# Fitting a minibinder to the strands of serine protease Do

A binder that lies across a protein's exposed strands faces a mixed chemical problem. It has to cover nonpolar side chains without crowding them, and any polar or charged group that it cuts off from water needs a new partner. Here the strands belong to serine protease Do from Luteimonas, possibly a single domain of it, and the binder is a 68-residue miniprotein.

Target sequence: MRKTLLALGLALATLPAFAAQPLVPGKAVQGRLQASDRPSDRGGRSHDYSLRLRQGQLVVITARSEDFDPVLLVFGGDGELLAENDDHENGSTNAAVVMTAPETGTYTVRVNSLPMGDGHLGDYTLRAVVLEDN

Starting binder: QSLAEIRRQYRAFRVIYRELDGPDSVDQVASALRQAGFPEADYLASLFRNVPEAELDEELERYLARQQ

All structures and binding outcomes here are computed predictions, and none comes from an assay.

In the starting model, Val15, Ile16 and Leu20 of the binder's first helix lie across the target's strands, while Arg8 and Glu19 form salt bridges with target Asp133 and Arg127, respectively. Ala32 and Leu33 of the second helix join Phe38, in a binder loop, around target Val98. Each round makes one or two swaps in the parent sequence, meaning the best design so far, and is judged against it.

## The polar side of the second helix

Is binding better after S25N, or not? It is not better; the prediction is about unchanged. Binder Ser25 has no steady contact with the target, and the somewhat longer asparagine only grazes target Ser92 and Asn94. Exchanging small polar groups at the fringe probably leaves this position facing mostly water. The swap is not kept.

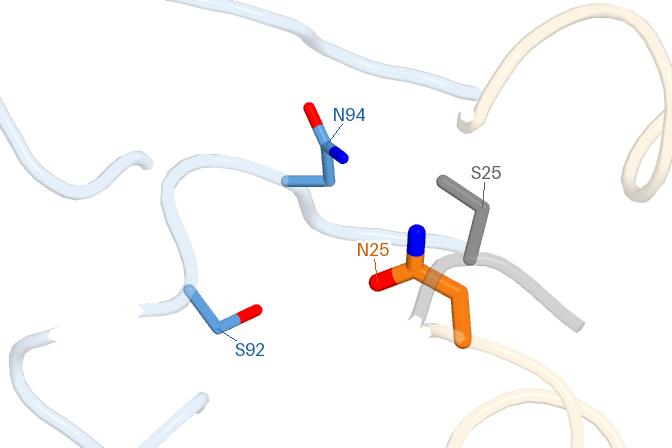
S25N beside target Ser92 and Asn94, with the old side chain in gray, the new one in orange and target residues in blue. Each close-up shows one of several predicted models, with close polar atoms joined by dashes; the discussion ignores those that don't recur across predictions.

Does Q35H compromise recognition of the target? No, predicted recognition is essentially unaffected. Binder Gln35 lightly brushes the acidic target residues Glu84 and Asp86, and histidine does the same. Elsewhere, binder Val15 gains contact with target Val60 and binder Ser31 forms a hydrogen bond with target Asp87, but these additions bring no clear advantage. The parent sequence keeps glutamine.

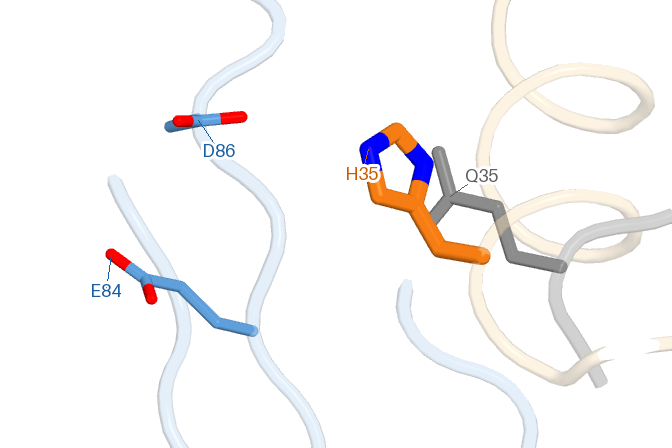
Q35H with target Glu84 and Asp86.

## The first helix near target Leu58

What happens to binding in the A12G variant? It is predicted to go down. Binder Ala12 points its methyl group toward target Leu58, Val60 and Leu131, just reaching them. The glycine variant has no reliably modelled placement, so its contacts cannot be read. Glycine removes the methyl group and makes a helix more flexible, and either effect could contribute. Alanine stays.

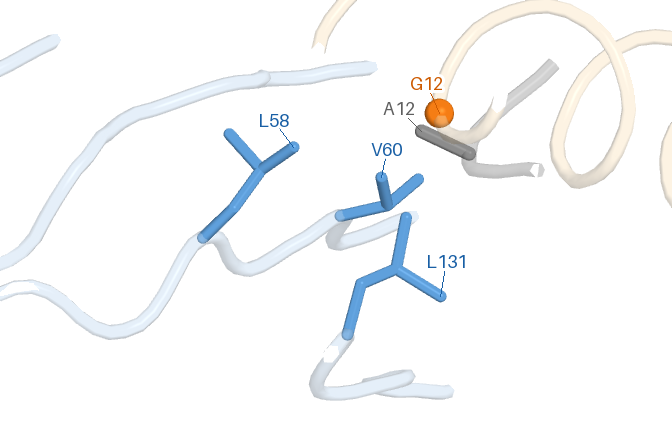
A12G with target Leu58, Val60 and Leu131.

Would R8V disrupt binding to the target? No, modelled binding looks undisturbed. Binder Arg8 rests against target Leu58, pairs with Asp133 and donates a hydrogen bond to the backbone of Gly56. Valine retains only the Leu58 contact. Meanwhile, binder Val15 picks up target Val60, and binder Ile16 picks up target Thr62 and Ala96, which may offset the losses. The swap is set aside.

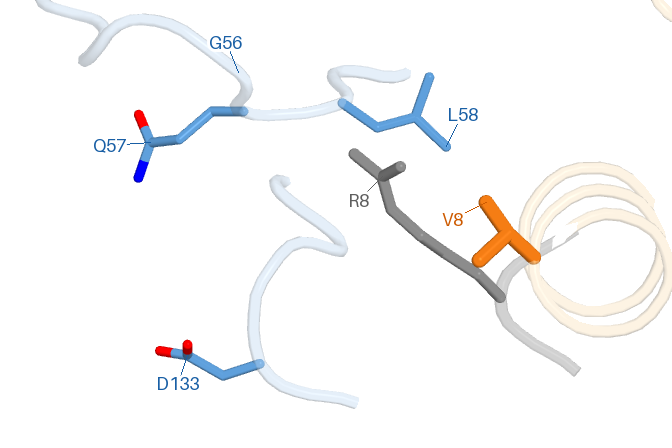
R8V with target Gly56, Gln57, Leu58 and Asp133.

Is binding better after R8K, or not? It is predicted to be about the same. Lysine preserves the positive charge of binder Arg8, yet it too loses the salt bridge and hydrogen bond and touches only target Leu58. Together with the valine result, this suggests that those polar links add little net benefit, as is common where water competes for them. Arginine remains.

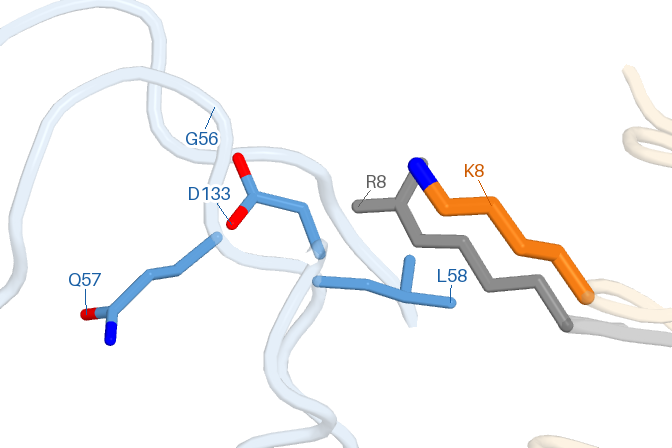
R8K with target Gly56, Gln57, Leu58 and Asp133.

Does A12L together with L20V compromise recognition of the target? Yes, predicted recognition is compromised. In the parent sequence, Ala12 sits just within reach of target Leu58, Val60 and Leu131, while binder Leu20 lies against target Thr62 and Arg64. The variant cannot be placed on the target with confidence. Leucine may crowd position 12, and valine, shorter and less suited to helices, may serve position 20 poorly, but this round cannot separate them. Neither is kept.

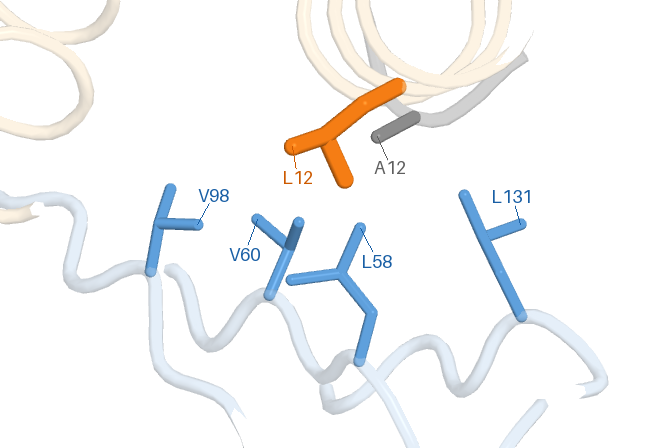
A12L with target Leu58, Val60, Val98 and Leu131.

## Opposite target Arg127

What happens to binding in the E19D variant? It is predicted to go up. Binder Glu19, late in the first helix, offers only a salt bridge to target Arg127. Aspartate keeps that bridge, nestles against target Thr62 and forms a hydrogen bond with it, while its backbone bonds to target Arg64. Being one methylene group shorter, it seems to allow a closer fit without giving up the charge pair. E19D enters the parent sequence.

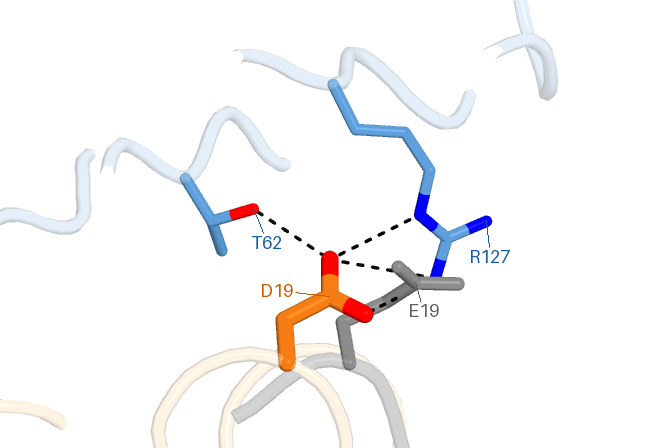
E19D with target Thr62 and Arg127.

Would D19F disrupt binding to the target? Yes, modelled binding is disrupted. Phenylalanine leans on target Arg127, but the salt bridge and the links that binder Asp19 makes to target Thr62 and Arg64 disappear. An aromatic ring can lie favorably against arginine, yet here it appears a poor substitute for a carboxylate, even with a new hydrogen bond between binder Gln35 and target Asp86. Aspartate stays.

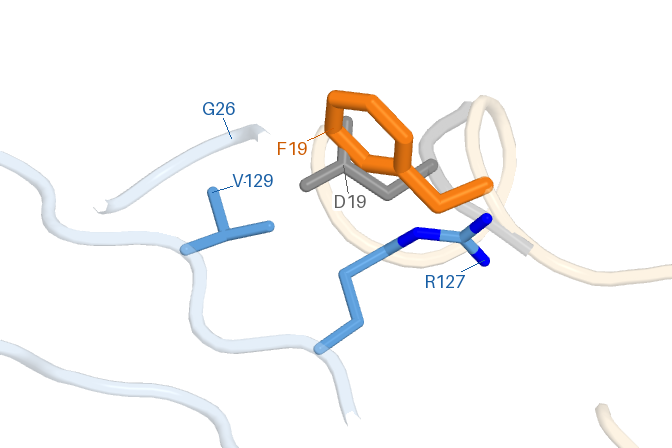
D19F with target Gly26, Arg127 and Val129, the old binder laid onto the new pose.

## The binder's amino-terminal end

Is binding better after A4D, or not? It is not better; computed binding is about level. Binder Ala4, early in the first helix, skims the target's terminal Asn134, and aspartate makes no lasting target contact. The added charge probably points into water, where it matters little. The parent sequence is unchanged.

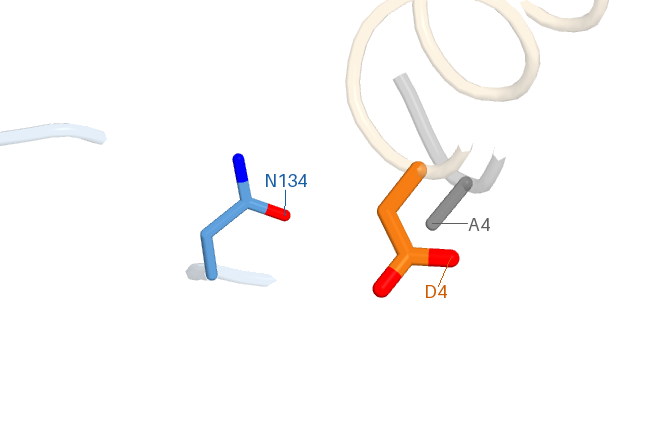
A4D with target Asn134.

## Across the face of the strands

Does V15Y together with F38V compromise recognition of the target? Yes, recognition is predicted to suffer. Binder Val15 touches both target Val60 and Val129, whereas the bulkier tyrosine retains only Val129. In the binder's loop, Phe38 covers target Leu58 and Val98, and the smaller valine holds on to neither. Both swaps give up nonpolar contact, so either or both could explain the decline. The pair is dropped.

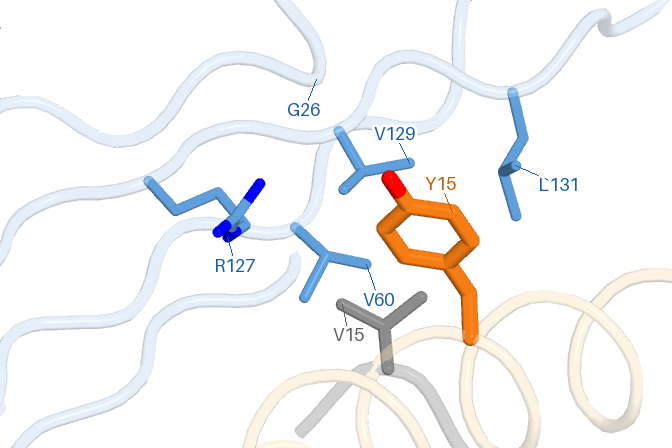
V15Y with target Gly26, Val60, Arg127, Val129 and Leu131.

What happens to binding in the variant with L20D and Q28L? It is expected to go down. Binder Leu20 now lies against target Thr62 and Asn94, and aspartate trades these for a salt bridge with target Arg64. In the second helix, binder Gln28 has a hydrogen bond to the backbone of target Asn94, which leucine replaces with simple contact against Asn94 and Ala95.

Binder Arg11 and Ala32 gain contact with target Leu131 and Val98, respectively, while binder Phe38 loses target Leu58. The gains apparently fail to cover the losses, though neither swap can be singled out. Both are left behind.

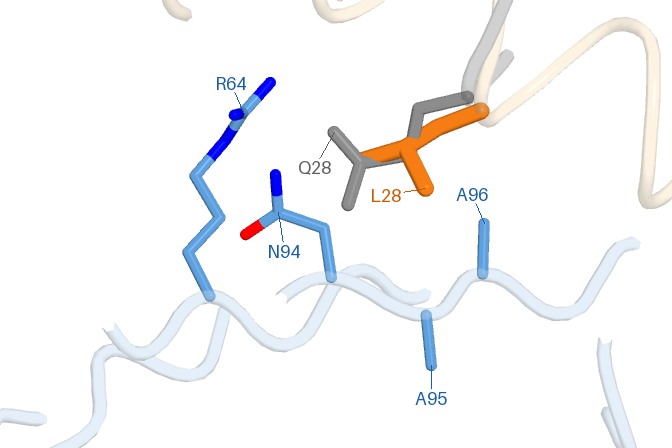
Q28L with target Arg64, Asn94, Ala95 and Ala96, the old binder laid onto the new pose.

Would A12L on its own disrupt binding to the target? Yes, predicted binding is disrupted. Binder Ala12 only grazes target Val60 and Leu131, while leucine presses against both and against Leu58. That looks like a good hydrophobic match, but binder Arg8 no longer lies against target Asp133. The contacts do not fully explain the result; one possibility is that leucine props the helix away from the strands. With glycine also faring worse, alanine seems to suit the space, and it stays.

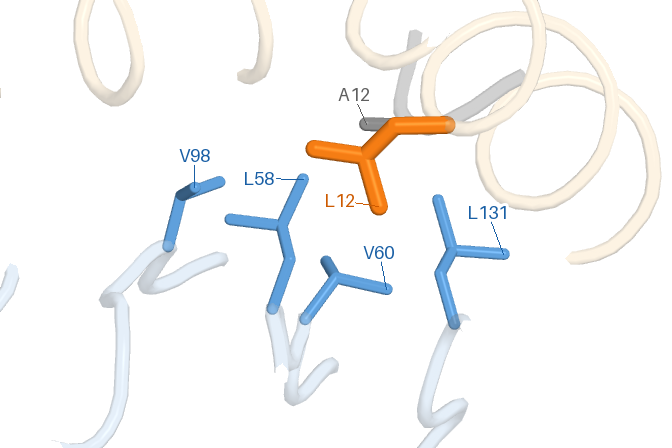
A12L with target Leu58, Val60, Val98 and Leu131.

Is binding better after D19W, or not? It is not; the prediction is worse. Tryptophan spans target Thr62 and Arg127 but reproduces neither the salt bridge nor the hydrogen bonds of binder Asp19. Binder Gln35 gains contact with target Asp86, to no net benefit. As with phenylalanine, the likely lesson is that this arginine-flanked spot suits a compact acid better than a large ring. The parent sequence keeps Asp19.

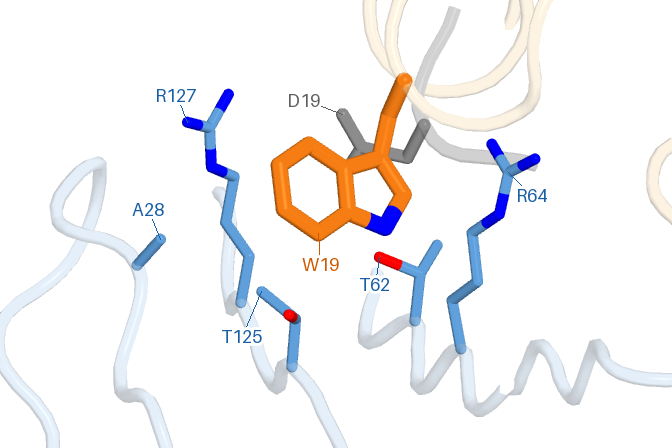
D19W with target Ala28, Thr62, Arg64, Thr125 and Arg127.

Does L33F compromise recognition of the target? No, predicted recognition improves by a large margin. Binder Leu33, in the second helix, sits against target Val98, and phenylalanine has the same partner. The new contacts appear elsewhere: binder Ala12 settles onto target Leu58 and Leu131, and binder Asp21 forms a hydrogen bond with target Asn94. The larger ring may fill the space over Val98 more completely and adjust how both helices sit. L33F joins E19D in the parent sequence.

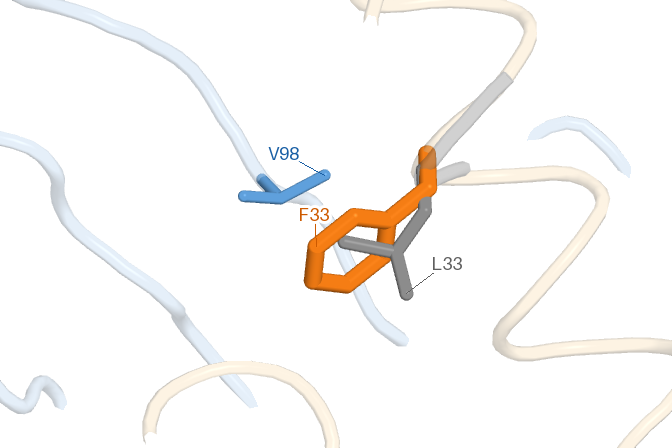
L33F with target Val98.

## The flanks of the first helix

What happens to binding in the D21G variant? It is predicted to stay put. Binder Asp21, at the end of the first helix, has a salt bridge with target Arg64 and a hydrogen bond with target Asn94. Glycine loses both and only just reaches Arg64. These links therefore seem dispensable, which also argues against that hydrogen bond being the main benefit of L33F. The swap is not adopted.

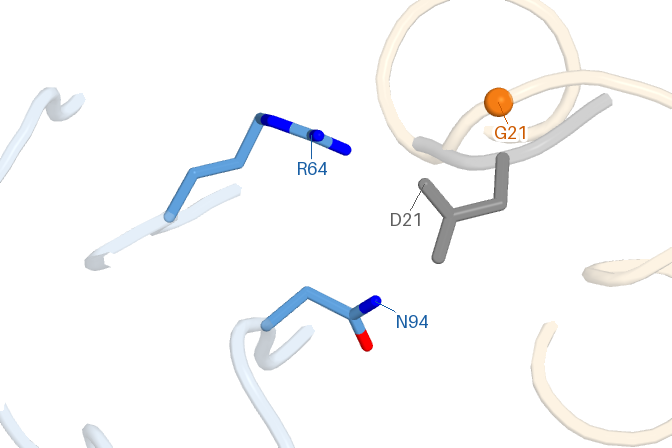
D21G with target Arg64 and Asn94.

Would Q9N disrupt binding to the target? No, computed binding looks undisturbed. Binder Gln9 and the shorter asparagine both make only glancing contact with target Leu58. Nearby, binder Arg8 gains a salt bridge with target Asp133 and loses its hydrogen bond to the Gly56 backbone, while binder Ala12 eases off target Leu58. These small shifts may roughly cancel. Glutamine remains.

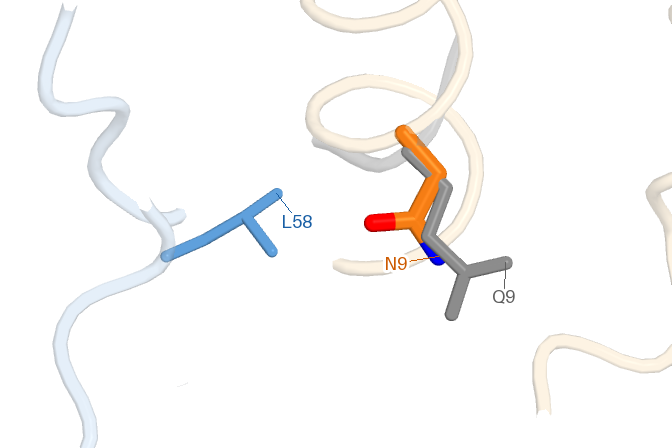
Q9N with target Leu58.

## Around target Thr62 and Val98

Is binding better after L20Y, or not? It is not; modelled binding is worse. Binder Leu20 rests on target Thr62 and Asn94, but tyrosine lies against target Arg127 instead. Binder Ala12 loses target Leu58 and Leu131, and binder Val15 loses target Val60. New contacts form at the edges, from binder Ala4, Arg8 and Gln28 to target Asn134, the Glu132 backbone and Asn94, respectively. The large ring seems to shift the helix off its nonpolar footing, which the peripheral gains do not replace. Leucine stays.

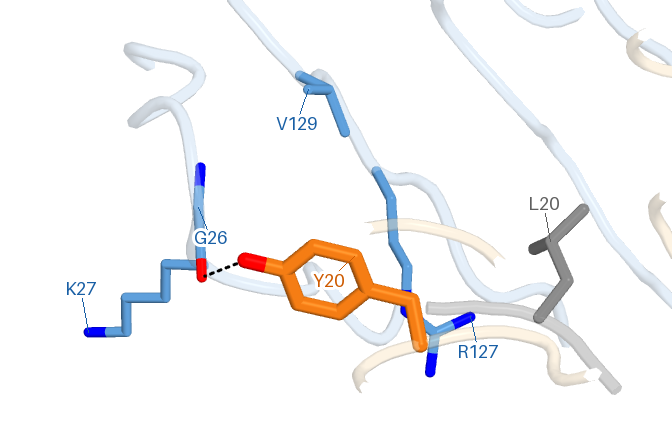
L20Y with target Gly26, Lys27, Arg127 and Val129, the old binder laid onto the new pose.

Does I16L together with F38Q compromise recognition of the target? No, predicted recognition improves. Binder Ile16 touches target Val60, Thr62 and Ala96, and leucine retains Val60 and Ala96. In the binder's loop, glutamine gives up the contacts of Phe38 with target Leu58 and Val98 and forms a hydrogen bond with target Thr100. Binder Asp19 loses its hydrogen bond to target Thr62. Leucine's greater affinity for helical backbones may help, as may the new polar link, but neither swap is tested alone. Both are carried forward.

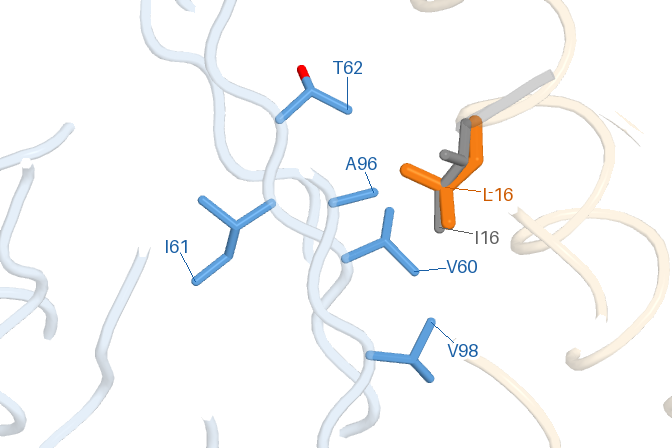
I16L with target Val60, Ile61, Thr62, Ala96 and Val98.

## The whole interface

The best design overall carries I16L, E19D, L33F and F38Q. It is predicted to bind far better than the starting binder, and its interface is modelled with confidence.

Final binder: QSLAEIRRQYRAFRVLYRDLDGPDSVDQVASAFRQAGQPEADYLASLFRNVPEAELDEELERYLARQQ

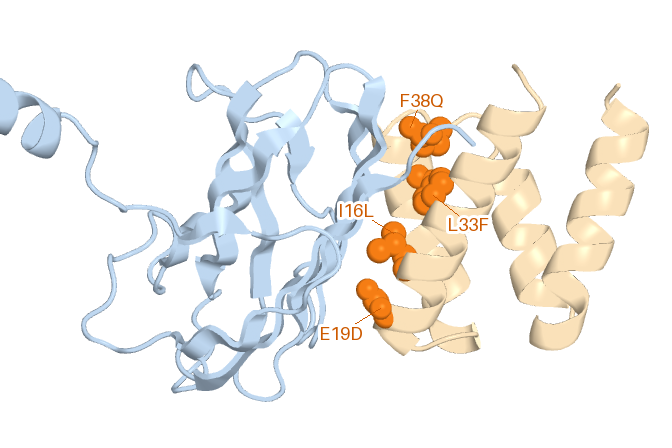
The final complex, with the target in pale blue, the binder in pale orange and the side chains that differ from the start as orange spheres.

The predictions favor a first helix that lays modest nonpolar side chains across the strands. Binder Ala12, Val15 and Leu16 cover target Leu58, Val60, Ala96, Val129 and Leu131, and binder Leu20 continues that surface onto target Thr62 and Asn94. At binder position 19 they favor a short acid that pairs with target Arg127 while staying close to Thr62.

In the second helix, phenylalanine at position 33, over target Val98, gives the largest predicted gain. Binder Gln28, Ser31 and Gln35 supply a polar border, with hydrogen bonds to target Asn94, Asp86 and the Glu84 backbone. Binder Gln38 reaches target Thr100, though its support comes only in combination with Leu16. The swaps tried at binder positions 4, 8, 9, 21, 25 and 35 make little predicted difference, even when they remove a salt bridge.

The predictions disfavor glycine or leucine at binder position 12 and aromatic rings at positions 19 and 20. They also disfavor V15Y with F38V and L20D with Q28L, as pairs. Overall, they favor side chains sized to let the first helix sit close against the target's nonpolar patch.